# Side-chain changes in a minibinder against a Rheinheimera DUF192 protein

The surface this binder covers on its target, a DUF192 domain-containing protein from Rheinheimera, has three parts: a hydrophobic N-terminal helix, a short polar helix, and a long loop mixing aromatic and charged side chains. All structures and binding effects here are computed, not measured.

Target sequence: MNYLVTALFALSCSVAAVEDIRFDKEWIKVGHLDLEVELALTTEQRARGLMYRDNVENGMLFVYDQARVLSFWMRNTKVPLDIAYIKADWTIEPVQFLYPYDEKGKKSQGPAIGALEMPQGWFKAQGLAAGTKIIRCGSKKCG

Starting binder, 81 residues: QNRIFSIENISDEVLKQFMIEELGMSEEAADEMVAKIREAEAKNGGEISEDTLHDLFDEMPDANDHMADMLIVFLAALAKQ

Each mutant is built on the best design so far and compared with it.

## N64Y

The binder's Asn64, in the loop before helix 4, rests against target Ser71 and Trp73. Under N64Y, predicted affinity moves downward, so the change is dropped. Tyrosine keeps those neighbours, reaches target Lys104 and Gly105, and hydrogen bonds to the Gly105 backbone. The added contacts don't explain the loss, though the ring may be too bulky here.

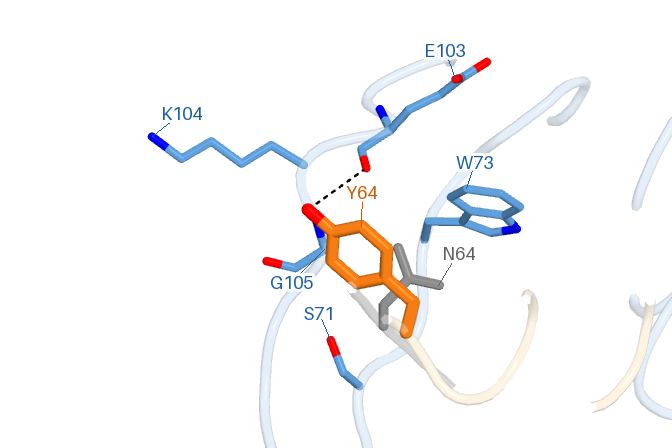
N64Y (old side chain gray, new one orange) with target Ser71, Trp73, Lys104 and Gly105 in blue. In every panel, a dashed line is a polar contact in that particular model; the description keeps to bonds found in a majority of the models.

## D55F and D69L

Binder Asp55 forms a salt bridge with target Arg68. Binder Asp69 forms one with target Arg46, hydrogen bonds to Tyr64 and touches Thr43 and Ala47. After both changes, the modelled interface is plausibly much less stable, and neither is kept. The model cannot place this mutant reliably. Taking the charged partners from both arginines is a likely cause, but the two effects can't be separated.

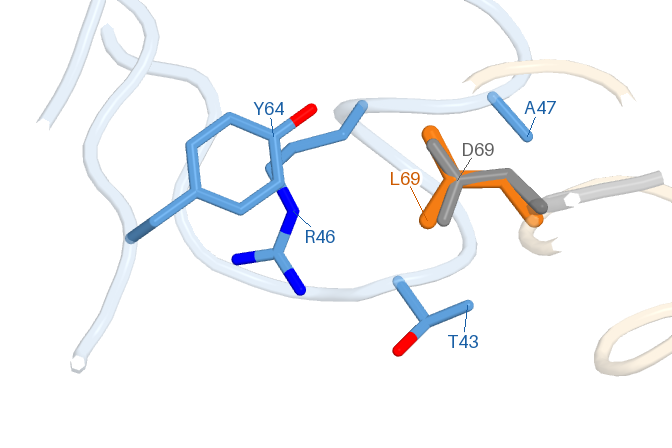
D69L with target Thr43, Arg46, Ala47 and Tyr64.

## D51N

Binder Asp51, on helix 3, only grazes target Gln66 and Arg68. Our model suggests that D51N enhances recognition of the target, so it carries forward. Asparagine settles against Gln66, and binder Gln1 picks up target Thr42. A neutral amide may suit the glutamine better than a carboxylate does.

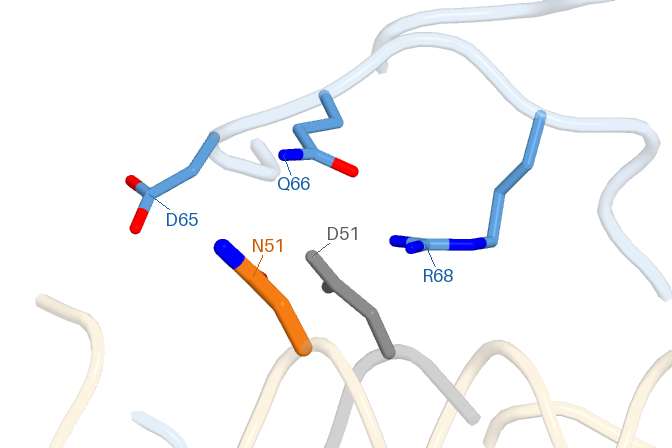
D51N with target Asp65, Gln66 and Arg68.

## H66N

Binder His66, on helix 4, lies against target Phe62, Phe72 and Trp73 and hydrogen bonds to the Arg46 backbone. With H66N in place, predicted binding is stronger than for the best design so far, and the change stays. Asparagine gives up Phe62 and Arg46, keeps the other rings and hydrogen bonds to the Trp73 backbone. A small amide probably fits this loop's exposed backbone better than a ring does.

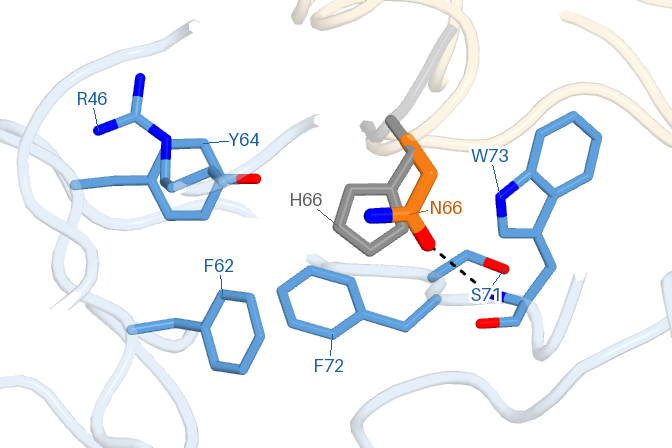
H66N with target Arg46, Phe62, Phe72 and Trp73.

## H54L and D58S

On helix 3, binder His54 touches target Tyr64 and Arg68, while binder Asp58 forms a salt bridge with that arginine. Under this pair, computed affinity moves upward, and both are kept. Leucine retains the histidine's partners, and serine touches Arg68 without the salt bridge. Binder Asn51 gains a hydrogen bond to Arg68, and binder Val73 reaches target Val15. Leucine may suit the tyrosine ring and the arginine's aliphatic stem, though neither change is tested alone.

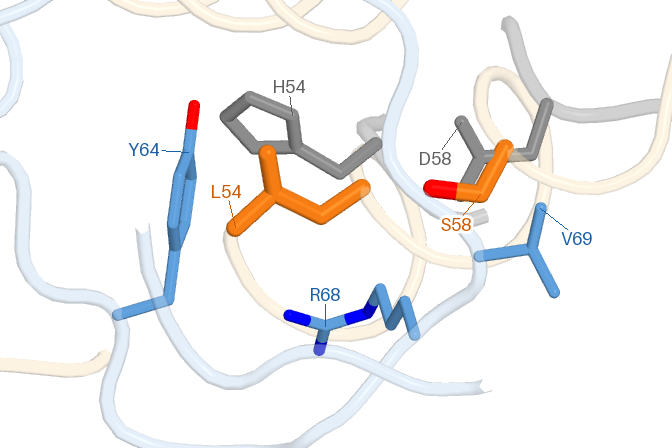
H54L and D58S with target Tyr64, Arg68 and Val69.

## Q1D

The binder's N-terminal Gln1 just brushes target Asp65. The predicted interface after Q1D is plausibly as stable as before, so glutamine stays. The aspartate makes a backbone hydrogen bond to Asp65, which may be worth little at a mobile chain end.

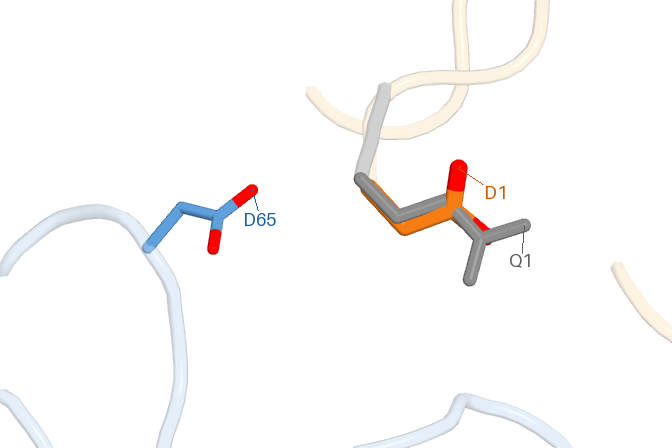
Q1D with target Asp65.

## D69K

Binder Asp69 sits against target Thr43 and Ala47, pairing with Arg46 and hydrogen bonding to Tyr64. Our model suggests that D69K severely hinders recognition, and it is discarded. Lysine still touches Thr43, Arg46 and Ala47 but makes neither polar bond. Nearby hydrogen bonds reshuffle, and binder Asp65 loses its backbone pairing with target Ser71. Arg46 probably needs an acidic partner, which would also fit the mutant containing D69L.

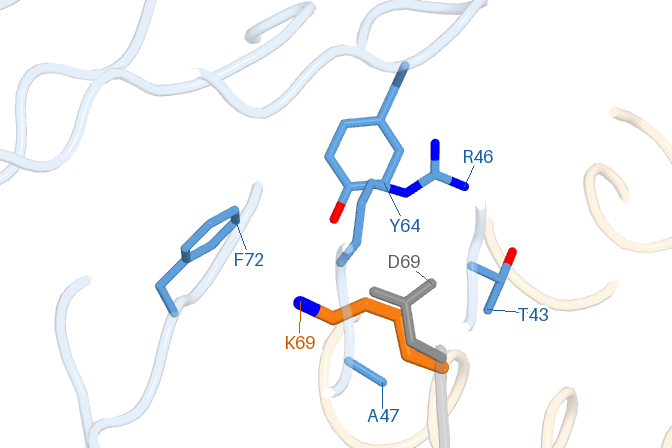
D69K with target Thr43, Arg46, Ala47 and Tyr64.

## F18L

Binder Phe18, on helix 1, leans on target Phe9. With F18L in place, predicted binding is about the same, and the change is not adopted. Leucine has no lasting target contact, and binder Gln17 also loses Phe9, suggesting that this edge contributes little.

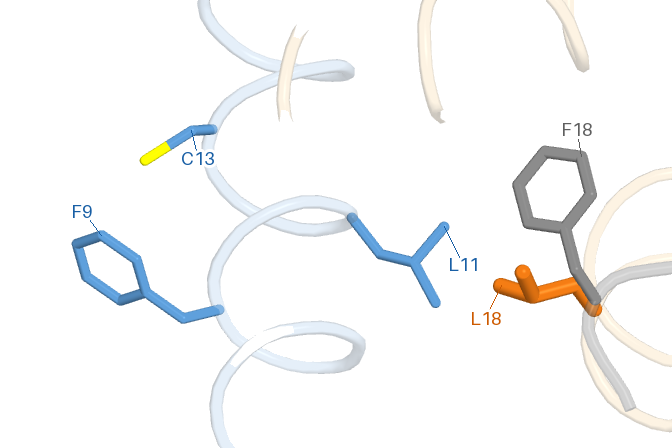
F18L with target Phe9, Leu11 and Cys13.

## I72L

Binder Ile72, on helix 4, touches target Thr43. Under I72L, predicted affinity barely moves, so isoleucine remains. Leucine covers the same threonine, while binder Arg3 gains a hydrogen bond to it and binder Glu50 a salt bridge with target Arg46. Either aliphatic shape seems adequate.

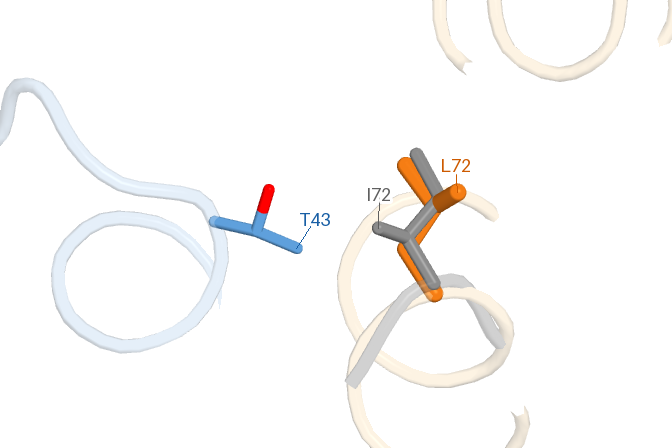
I72L with target Thr43.

## F74I

Binder Phe74 meets Ser12 in the target's N-terminal helix. The modelled interface after F74I is plausibly as stable as before, and the change is set aside. Isoleucine touches target Leu8, Leu11 and Ser12, and binder helix 1 gains contacts nearby, while binder Asn51 loses a hydrogen bond to target Arg68. Extra contact with the N-terminal helix apparently buys little.

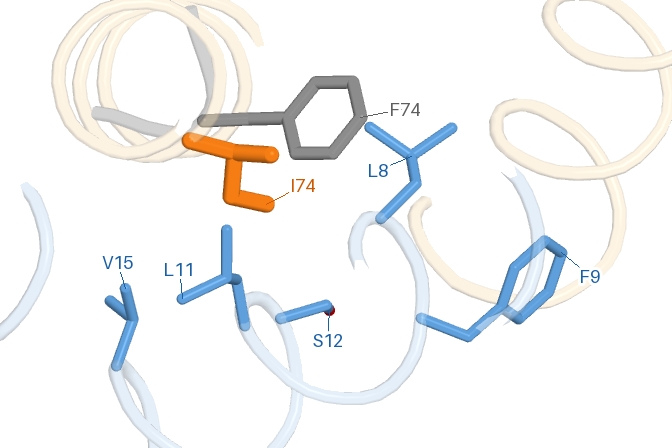
F74I with target Leu8, Phe9, Leu11 and Ser12.

## D65T

Binder Asp65, at the start of helix 4, touches target Leu70 and Phe72 and hydrogen bonds to the Ser71 backbone, including through its own backbone. Our model suggests that D65T enhances recognition, and it joins the best design so far. Threonine keeps all of this and adds target Tyr64. Binder Ser58 trades its Arg68 contact for a hydrogen bond to the target's Val69 backbone, and binder Asn51 loses a backbone hydrogen bond with Arg68. Threonine is probably easier to bury among hydrophobic neighbours than a charged aspartate.

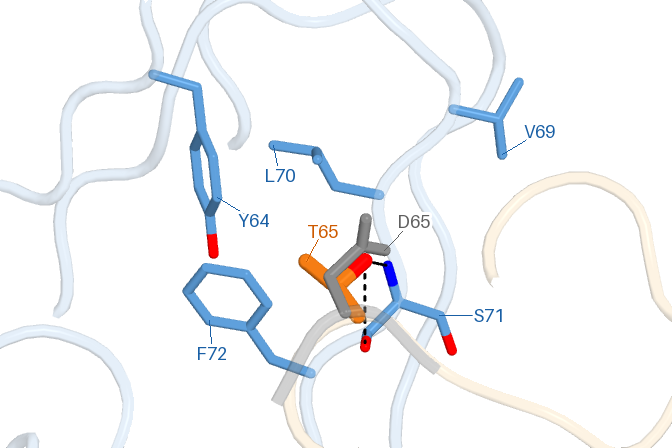
D65T with target Tyr64, Leu70, Ser71 and Phe72.

## Q1T and N66Y

Binder Gln1 skims target Thr42, Thr43, Glu44 and Asp65. Binder Asn66 touches target Phe72 and Trp73 and hydrogen bonds to the Trp73 backbone. With both changes in place, predicted binding is weaker, so neither is kept. Threonine only grazes Asp65. Tyrosine adds target Arg46, Ala47 and Phe62 but loses the hydrogen bond. That echoes the earlier histidine and suggests a ring is less suitable here, although Q1T may contribute.

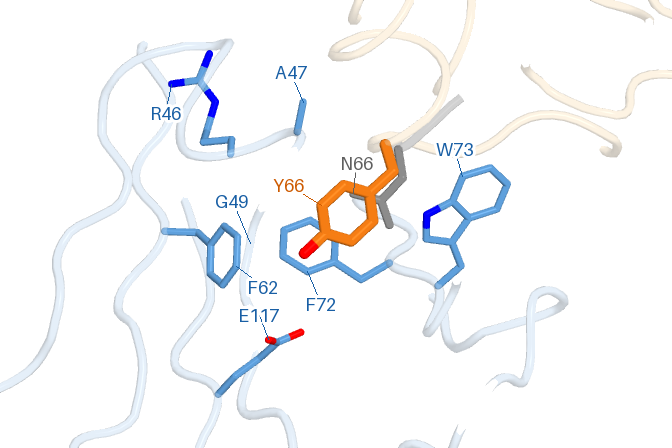
N66Y with target Arg46, Ala47, Phe62, Phe72 and Trp73.

## F18E

Here an acid replaces binder Phe18, which lies against target Phe9. Under F18E, computed affinity stays about level, and phenylalanine is retained. Like leucine, glutamate makes no persistent target contact, so the aromatic pairing looks dispensable.

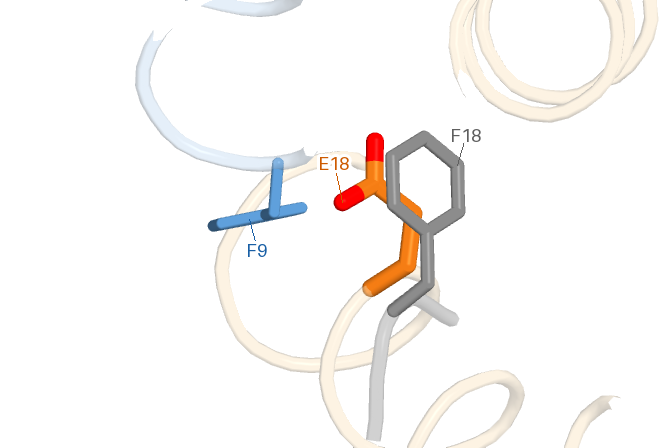
F18E with target Phe9.

## F74L

In the best design so far, binder Phe74 touches target Leu8 and Phe9. The predicted interface after F74L is plausibly as stable as before, and the change is not taken up. Leucine finds no consistent partner. Together with F74I, this suggests that little depends on contact here.

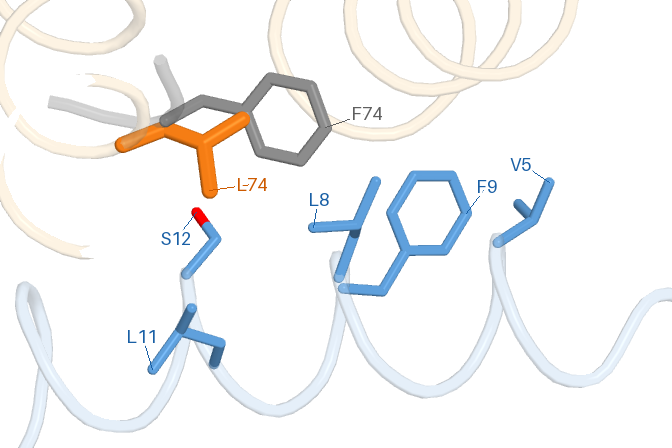
F74L with target Leu8, Phe9, Leu11 and Ser12.

## I72Y and V73R

Binder Ile72 and Val73 both cover target Thr43, and the valine also touches Glu44. Our model suggests that this pair greatly hinders recognition, so both are dropped. Tyrosine still meets Thr43 and arginine keeps only Glu44, while the binder shifts on the target. The larger side chains may crowd the short helix, but either change could be responsible.

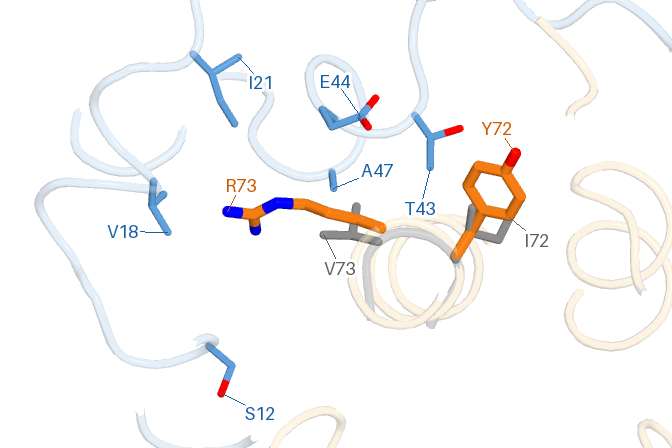
I72Y and V73R with target Thr43, Glu44 and Ala47.

## A77L

Binder Ala77, late in helix 4, has no regular target contact. With A77L in place, predicted binding is about the same, so alanine stays. Leucine reaches target Leu4 and Val18, and binder Phe18 and Met70 pick up target Val15. Again, more hydrophobic contact with the target's N-terminal region seems to add little.

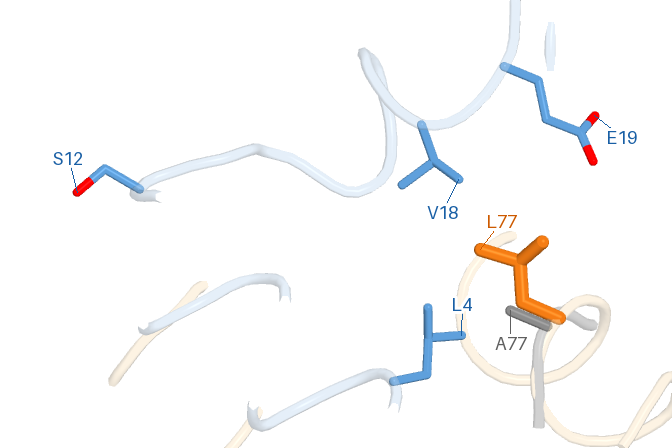
A77L with target Leu4, Ser12 and Val18.

## N64T

Binder Asn64 still rests against target Ser71 and Trp73. Under N64T, predicted affinity is essentially unchanged, and asparagine remains. Threonine keeps both neighbours, while binder Gln17 and Ser58 gain contact with target Met1 and Arg68, respectively. The position seems to accept small polar residues more readily than tyrosine.

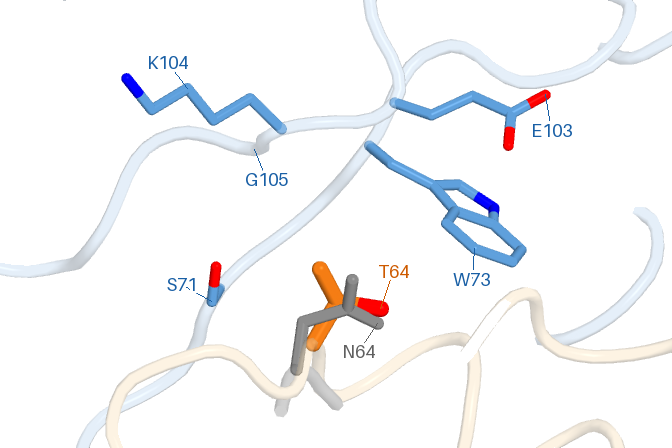
N64T with target Ser71 and Trp73.

## The resulting design

The best design overall carries D51N, H54L, D58S, D65T and H66N. It is predicted to bind far better than the starting binder, with a confidently modelled interface.

Final sequence: QNRIFSIENISDEVLKQFMIEELGMSEEAADEMVAKIREAEAKNGGEISENTLLDLFSEMPDANTNMADMLIVFLAALAKQ

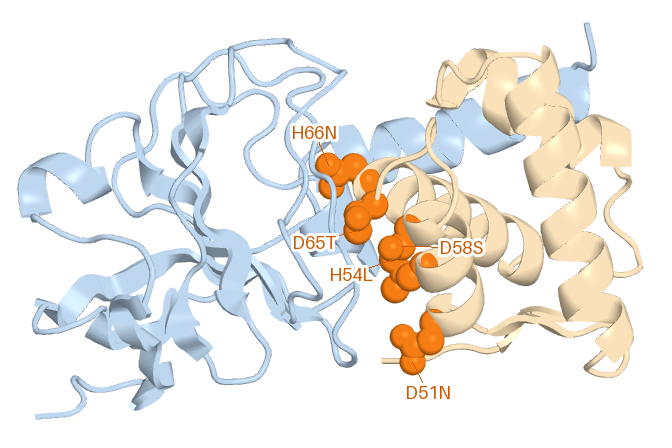
The final complex, with the target pale blue, the binder pale orange and the side chains that differ from the start as orange spheres.

## What this target wants from a binder

The predictions favor an interface centred on the target's Tyr64 to Trp73 stretch and the helix bearing Thr43 and Arg46. They favor an acid at binder position 69, facing target Arg46 and Tyr64. At binder positions 65 and 66, they favor small neutral residues, threonine and asparagine, that hydrogen bond to the target backbone at Ser71 and Trp73.

On binder helix 3, they favor asparagine at 51 and the combination of Leu54 and Ser58. Asp55 remains the salt-bridge partner of target Arg68, though it is never changed alone. Compact aliphatic residues at binder positions 72 and 73 appear to suit target Thr43.

The predictions argue against a positive charge at binder position 69, removing the acids at 55 and 69 together, large rings at 64 and probably 66, and enlarging 72 and 73 together. Binder positions 18, 74 and 77, facing the target's N-terminal region, tolerate the changes tried but give no predicted gain.